Antibody mutations against a Streptomyces acyl carrier protein

The starting design is an antibody Fv that sits across helices and loops of a Streptomyces acyl carrier protein. All structures and binding outcomes here are predictions, not measurements.

Target: MKAEYGNEADRTAALIEIWREVLGPQHLDEDSDLFEAGGASMHVLEIVGRVSEVMDVNVRLRQIFEYSTPKSLSVFLGASQLQSER

Starting design: VH: QVQLVQSGAEVKKPGASVKVSCRASGYPITFARVSWVRQAPGQGLEWMGWIHPDEGATDYSQKLQGRVTMTTDTSTNTVYMELRTLQSDDTAVYYCAREIEYTGGSGYHYTLAVWGQGTTVTVSS VL: DVVMTQSPLSLPVTLGQPASISCRSSQSLLDDDGSSYLNWFQQGPGQSPRRLIYKASRRVSGVPDRFSGSGSGTDFTLKISRVEAEDVGVYYCMQNAYEHYTFGGGTKVEIK

Here is the predicted structure of the unmutated complex.
């Protein structure tokens, strides 16, 4: 994961921006559920691609469905990075 | 496009069982927990329990423990709720709802985001 | 179980006027992150419930800004600044601070 996203707050802010880019203009925050906000399976694919490229991480479709808010995904990505560094 | 589509209305006699289906459209059902909530006529909402369809893990409300069973059929992308030994006060609209997880404090919390359309179950003699 | 108590049970309002709904929990919904884990749902006639507010005061994406939530711990309020015809229905609070969700008894909002 790129060093600028090692911090949960910075990672969460970037994920909120990715949600906005994919879903279009609307009020979104760290707890905005992708599907409640109008997302579909095509948006999941797009988010996987953007998160993987922007943050240089390996994220799977299941993880976006399972961690469908910016903050929940951010926490998951941080925990996954710590596991691999042990 | 993410939707939960439930089976049709049912009329049952006391002592029978009912099995309500909830099919996910737009996502694989195994990727999120599903809760069931019921609403008796003119009354409020009552949480019944959840199933995690991937693992088959369940947690039922204390009131319904022993009478309710939730299951998954991954080949049809569907969860089921079966309520046994029906009585007239089980007459209700039964909803399934996809859970979402968000983090905070010392634990993870879930809420009910995407709801099915509801299934009316009438229990009458 | 955590008991959720709503008042009033019925709330007739004039179109364009504010509405206020109270919810109390028998136990604190406050967690150590400073958030109170309280949701508000709206159920229009013949419809499934729809989530309006989470963490006591945060609007779900797409919910009009005339809806606002406030409160912490055990006492919570949902306000509609100007009631519109589409706001008719039953409003429920729900706690998700503990393992098993519990709902308030509901408040029926209707236009008089």
């Amino acid at each position: 994961m790129k060093a600028e996203y090692g911090n949960e707050a910075d990672r969460t802010a970037a994920l909120i921006e990715i949600w906005r880019e994919v879903l279009g203009p609307q009020h979104l925050d760290e707890d905005s559920d992708l599907f409640e906000a109008g997302g579909a399976s095509m948006h999941v694919l797009e988010i996987v691609g953007r998160v993987s490229e922007v943050m240089d991480v390996n994220v799977r479709l299941r993880q976006i469905f399972e961690y469908s808010t910016p903050k929940s995904l951010s926490v998951f990505l941080g925990a996954s990075q710590l596991q691999s560094e042990r | 496009q993410v939707q939960l589509v439930q089976s049709g209305a049912e009329v049952k006699k006391p002592g029978a069982s009912v099995k309500v289906s909830c099919r996910a459209s737009g996502y694989p059902i195994t990727f999120a927990r599903v809760s069931w909530v019921r609403q008796a006529p003119g009354q409020g909402l009552e949480w019944m329990g959840w199933i995690h369809p991937d693992e088959g893990a369940t947690d039922y409300s204390q009131k319904l423990q022993g009478r309710v069973t939730m299951t998954t059929d991954t080949s049809t992308n569907t969860v089921y709720m079966e309520l046994r030994t029906l009585q007239s006060d089980d007459t209700a609209v039964y909803y399934c709802a996809r859970e979402i997880e968000y983090t905070g404090g010392s634990g993870y919390h879930y809420t009910l985001a995407v709801w099915g359309q509801g299934t009316t179950v009438t229990v009458s003699s | 179980d955590v008991v959720m108590t709503q008042s009033p049970l019925s709330l007739p309002v004039t179109l364009g006027q504010p509405a206020s709904i109270s919810c109390r929990s028998s136990q604190s919904l406050l967690d150590d992150d400073g958030s109170s884990y309280l949701n508000w749902f709206q159920q229009g006639p013949g419809q499934s419930p729809r989530r309006l507010i989470y963490k006591a005061s945060r609007r779900v994406s797409g919910v009009p800004d005339r809806f606002s939530g406030s409160g912490s711990g055990t006492d919570f309020t949902l306000k509609i600044s100007r009631v519109e015809a589409e706001d008719v229905g039953v409003y429920y609070c729900m706690q998700n601070a503990y393992e098993h969700y519990t709902f308030g008894g509901g408040t029926k909002v209707e236009i008089k």

Numbering is sequential along each chain, not by an antibody scheme. The heavy chain rests on the target's Phe35 and Phe65 and forms salt bridges with its Asp33 and Arg62. The light chain faces the target's acidic Asp29, Glu30, Asp31 and Glu36.

The first trial puts phenylalanine in place of heavy-chain Thr103, in CDR-H3, and predicted association is on par with the starting design. Threonine only grazes the target's Lys71, Ser72 and Val75. The ring packs against Lys71 and Val75 without evident benefit, so threonine stays.

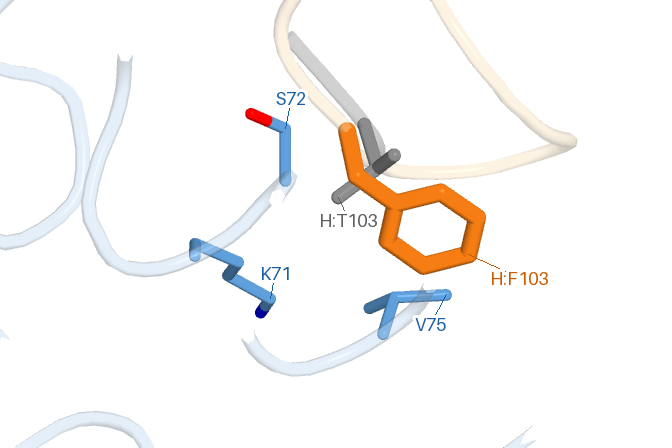
Phenylalanine in place of heavy-chain Thr103 near the target's Lys71, Ser72 and Val75, with the old side chain gray, the new one orange and the target's residues blue. The close-ups each come from a single predicted structure, whose polar contacts are dashed; the text follows the consensus of the predictions, so the two can differ.

With serine in place of heavy-chain Gly26, tyrosine in place of Pro28 and arginine in place of Ile100, predicted affinity drops sharply. The original CDR-H1 glycine brushes the target's Ser41 and Phe65, the proline lies against Phe65, and the CDR-H3 isoleucine against Asp33. The variant cannot be placed reliably. Every replacement is larger, so crowding is plausible, but none can be singled out. All are dropped.

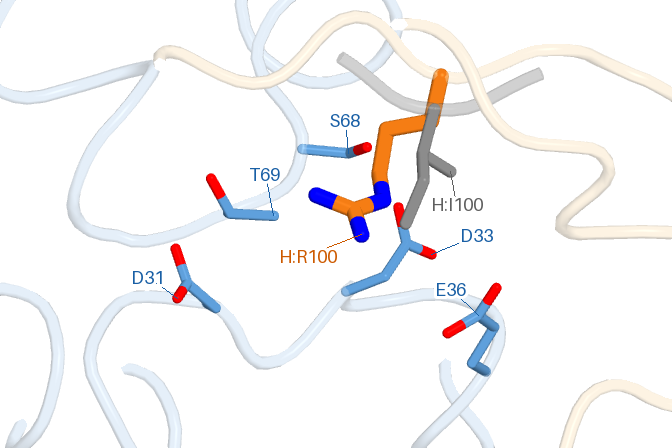
Arginine in place of heavy-chain Ile100, with the target's Asp31, Asp33 and Glu36.

Carrying isoleucine in place of heavy-chain Phe31, asparagine in place of heavy-chain Ile100 and asparagine in place of light-chain Ser61, the modelled complex appears far less stable. Originally, the phenylalanine covers the target's Arg62 and Phe65, and Ile100 meets its Asp33. The CDR-L2 serine hydrogen-bonds to the target's Gln26 and His27 backbone and touches Ala37. No dependable pose emerges to show which mutation matters, and none is kept.

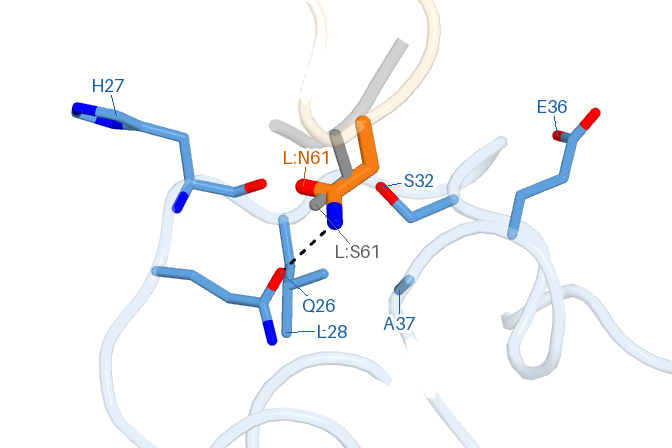
Asparagine in place of light-chain Ser61, with the target's Gln26, His27 and Ala37.

With valine introduced in place of heavy-chain Pro28, predicted affinity holds steady. Valine gives up proline's packing on the target's Phe65, which suggests that this contact contributes little here. Proline stays.

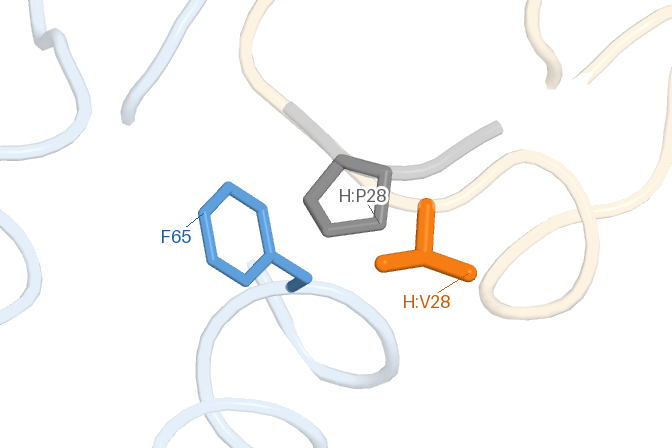
Valine in place of heavy-chain Pro28, beside the target's Phe65.

Predicted binding with aspartate in place of heavy-chain Tyr102 deteriorates greatly. This CDR-H3 tyrosine lies against the target's Asp31, while the variant has no trustworthy pose. Losing the ring and bringing like charges together could both hurt, and tyrosine is retained.

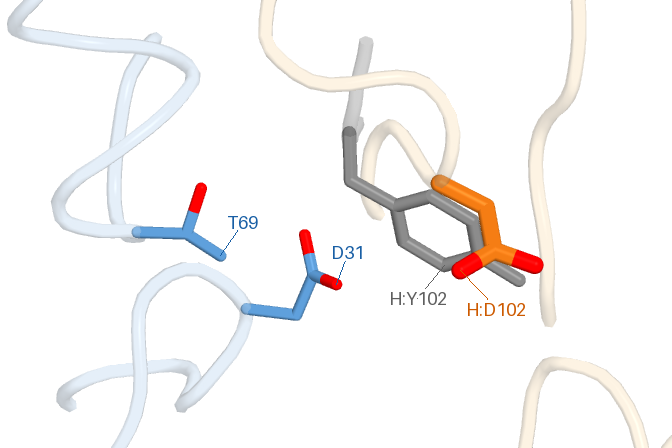
Aspartate in place of heavy-chain Tyr102, near the target's Asp31 and Thr69.

With lysine in place of light-chain Arg58, in CDR-L2, predicted affinity stays about where it was. Arginine forms salt bridges with the target's Glu30 and Asp31, and lysine with Asp31 alone. Either positive side chain seems to suit this acidic loop, and arginine remains.

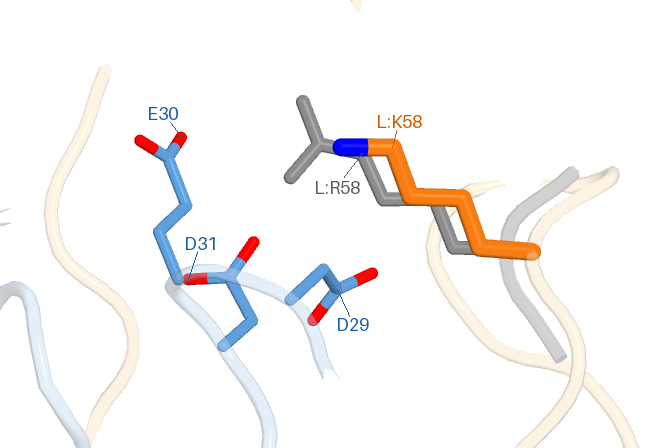
Lysine in place of light-chain Arg58, facing the target's Asp29, Glu30 and Asp31.

For the binder carrying asparagine in place of light-chain Tyr54, a framework residue, predicted association is strongly favored over the starting design. Tyrosine hydrogen-bonds to the target's Asp29 and packs on Asp31, whereas asparagine hydrogen-bonds directly to Asp31. A compact donor probably suits that carboxylate better than a ring does. Light-chain Arg51 also gains packing on the target's Glu36, while light-chain Ser61 loses its bond to the target's His27 backbone. This becomes the best design so far.

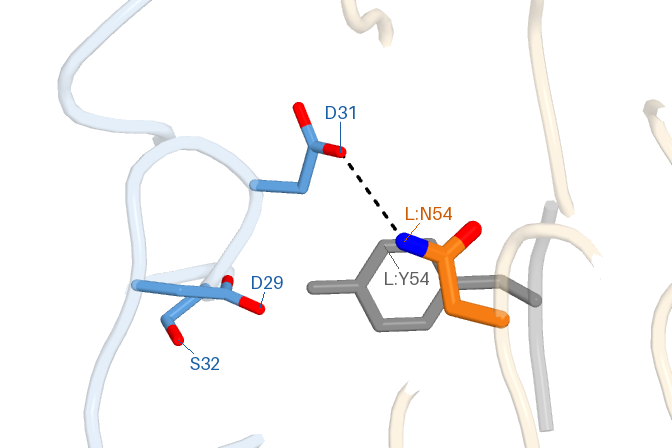
Asparagine in place of light-chain Tyr54, with the target's Asp29, Asp31 and Ser32.

Alanine in place of the new light-chain Asn54 sends predicted affinity steeply down. A methyl group cannot hydrogen-bond to the target's Asp31, and it makes no lasting contact. Light-chain Arg58 also shifts from the target's Glu30 to Asp29. Small size alone apparently does not explain asparagine's advantage, and asparagine stays.

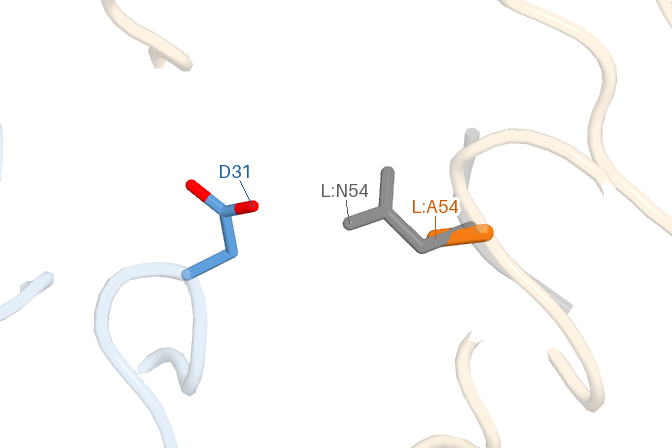
Alanine in place of light-chain Asn54, beside the target's Asp31.

Carrying serine in place of heavy-chain Tyr102, the modelled complex appears less stable than the best design so far. Serine does not maintain the contact with the target's Asp31, and light-chain Arg51 and Val60 lose their packing on its Glu36. Since a neutral replacement also suffers, the ring itself probably matters, and it is kept.

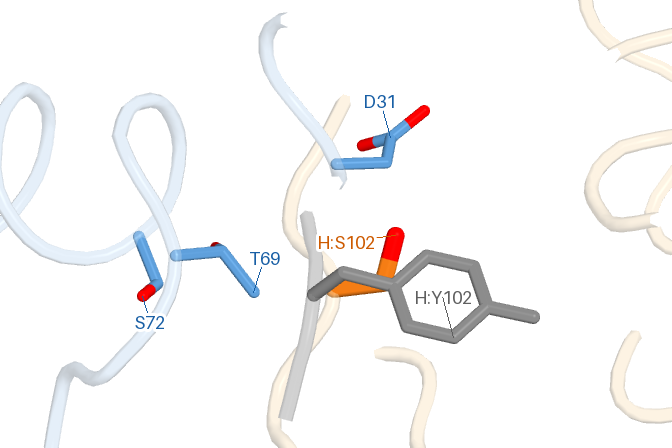
Serine in place of heavy-chain Tyr102, with the target's Asp31, Thr69 and Ser72.

With valine introduced in place of heavy-chain Ile100, predicted affinity rises. Both pack against the target's Asp33, so the contacts do not explain the gain, although the shorter branched side chain may fit more easily. Valine joins light-chain Asn54 in the best design so far.

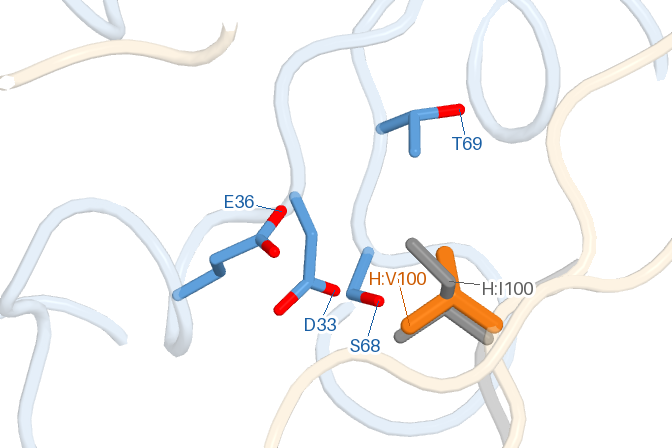
Valine in place of heavy-chain Ile100, with the target's Asp33, Glu36, Ser68 and Thr69.

Predicted binding with lysine in place of light-chain Arg58, now tried in this newer design, remains comparable. Lysine pairs with the target's Asp29 and Asp31 instead of Glu30 and Asp31. Charge seems to count for more than the exact partner, and arginine stays.

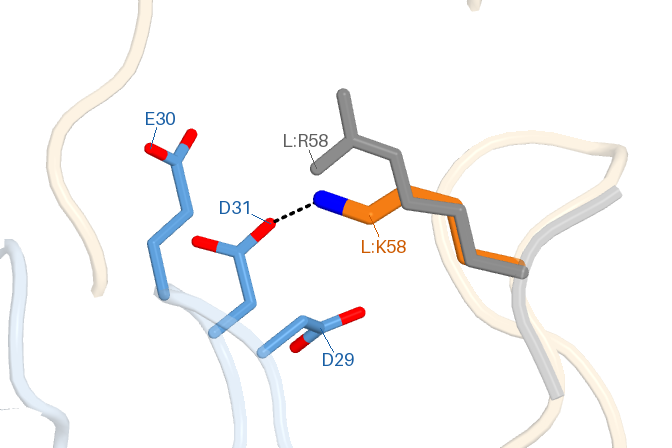
Lysine in place of light-chain Arg58, beside the target's Asp29, Glu30 and Asp31.

With methionine in place of heavy-chain Phe31, aspartate in place of Glu101 and proline in place of Tyr102, predicted affinity falls a long way. Methionine keeps phenylalanine's contacts with the target's Arg62, Phe65 and Glu66. Aspartate, like glutamate, hardly reaches the target. Proline still meets the target's Asp31 and adds a backbone hydrogen bond with its Ser72. These contacts do not account for the loss. Removing aromatic rings or constraining CDR-H3 might, and the whole set is discarded.

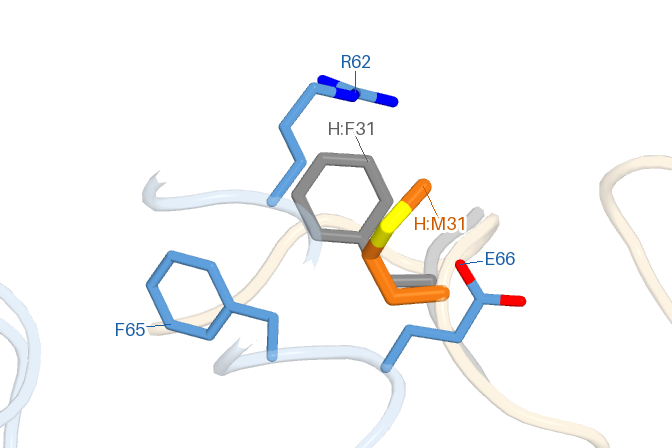
Methionine in place of heavy-chain Phe31, with the target's Arg62, Phe65 and Glu66.

For the binder carrying glutamine in place of heavy-chain Glu101, predicted association is on par with the best design so far. Both only skim the target's Tyr67, Thr69 and Ser72. Merely removing the negative charge seems to achieve little, so the mutation is not adopted.

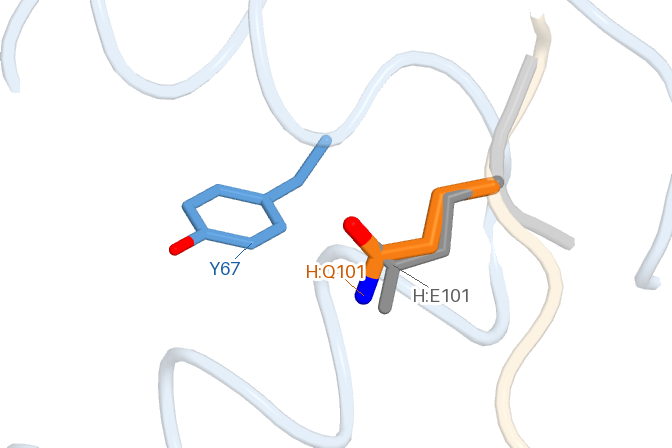
Glutamine in place of heavy-chain Glu101, near the target's Tyr67.

Phenylalanine in place of heavy-chain Arg98, at the base of CDR-H3, sharply lowers predicted affinity. Arginine forms a salt bridge with the target's Asp33, packs on Phe35 and hydrogen-bonds to the Phe65 backbone. The variant's pose is uncertain, but a phenyl ring can supply neither polar interaction, which likely explains the loss. Arginine is retained.

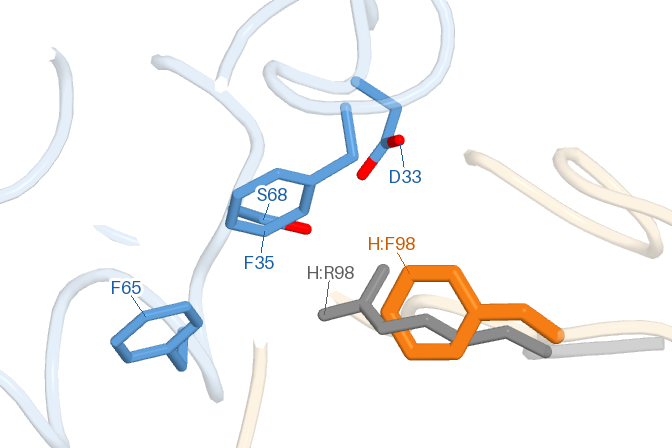
Phenylalanine in place of heavy-chain Arg98, laid onto the earlier design's pose, with the target's Asp33, Phe35 and Phe65.

Carrying isoleucine in place of heavy-chain Pro28, glutamate in place of Asp54 and lysine in place of Glu101, the modelled complex appears more stable. Isoleucine packs on the target's Phe65, which proline no longer touches consistently, and the CDR-H2 glutamate preserves the salt bridge with its Arg62. Lysine forms a new salt bridge with the target's Glu66 and lies against Tyr67, partners that suit a long, positive side chain. Heavy-chain Gly26 also gains backbone hydrogen bonds with the target's Ser41, while heavy-chain Arg98 loses its bond to the target's Phe65 backbone. No mutation can take sole credit, and all enter the best design so far.

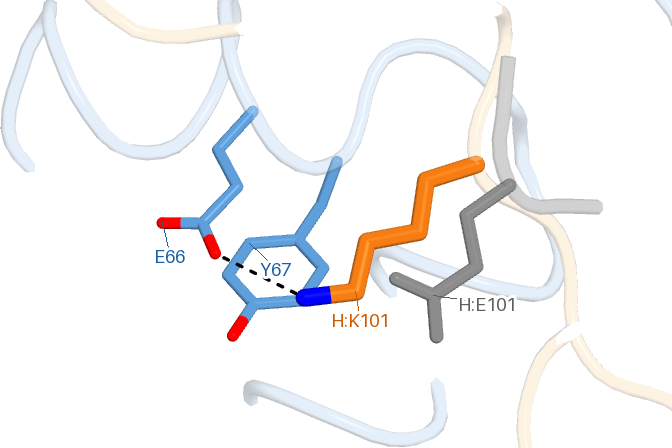
Lysine in place of heavy-chain Glu101, with the target's Glu66 and Tyr67.

With phenylalanine introduced in place of light-chain Asn54, predicted affinity falls markedly. The ring packs on the target's Asp31 but cannot hydrogen-bond to it. Tyrosine and alanine also lack that particular bond, which points to it as asparagine's advantage. Asparagine stays.

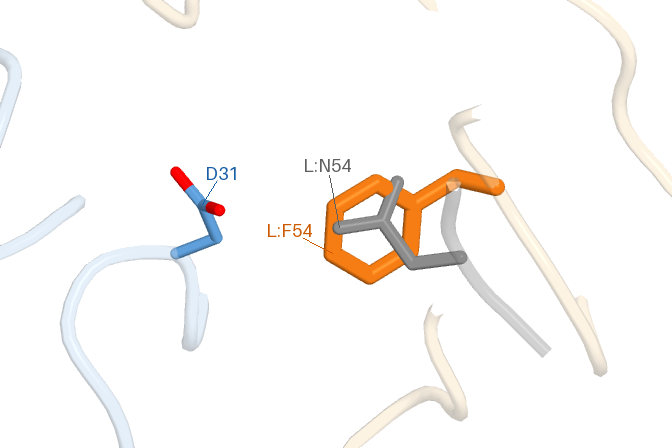
Phenylalanine in place of light-chain Asn54, beside the target's Asp31.

Predicted binding with proline in place of heavy-chain Ile28, phenylalanine in place of Glu54 and glutamate in place of Thr103 deteriorates. Proline still touches the target's Phe65, but phenylalanine loses the salt bridge with its Arg62. Glutamate packs on the target's Lys71 and Val75, where threonine meets Ser72 and Val75. The lost salt bridge is a plausible cause, though it is not tested alone, and none of these mutations is kept.

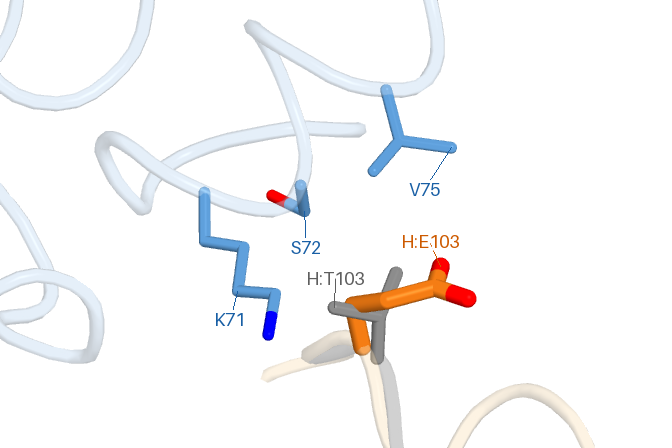
Glutamate in place of heavy-chain Thr103, with the target's Lys71, Ser72 and Val75.

The best design overall carries light-chain Asn54 and heavy-chain Ile28, Glu54, Val100 and Lys101. It is predicted to bind far better than the starting design, with a confidently modelled interface.

Final design: VH: QVQLVQSGAEVKKPGASVKVSCRASGYIITFARVSWVRQAPGQGLEWMGWIHPEEGATDYSQKLQGRVTMTTDTSTNTVYMELRTLQSDDTAVYYCAREVKYTGGSGYHYTLAVWGQGTTVTVSS VL: DVVMTQSPLSLPVTLGQPASISCRSSQSLLDDDGSSYLNWFQQGPGQSPRRLINKASRRVSGVPDRFSGSGSGTDFTLKISRVEAEDVGVYYCMQNAYEHYTFGGGTKVEIK

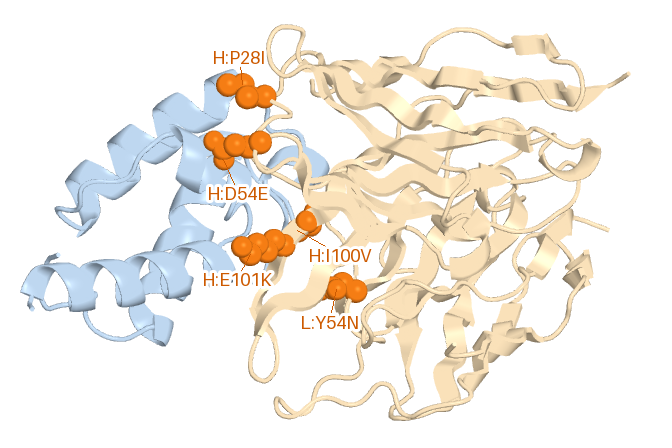
The whole final complex, with the target pale blue, the binder pale orange and the side chains that differ from the start as orange spheres.

Against the target's acidic stretch, the predictions favor a compact hydrogen-bond donor at light-chain 54 and tyrosine at heavy-chain 102, both facing Asp31, and arginine at heavy-chain 98 with valine at 100, both facing Asp33. Arginine and lysine serve about equally at light-chain 58. Around the target's Arg62, Phe65 and Glu66, the favored combination is hydrophobic side chains at heavy-chain 28 and 31, an acid at 54 and lysine at 101, although their separate contributions are unresolved. The predictions argue against a ring or alanine at light-chain 54, a small polar or acidic residue at heavy-chain 102, and phenylalanine at heavy-chain 98. Extra bulk at heavy-chain 103 brings no evident gain.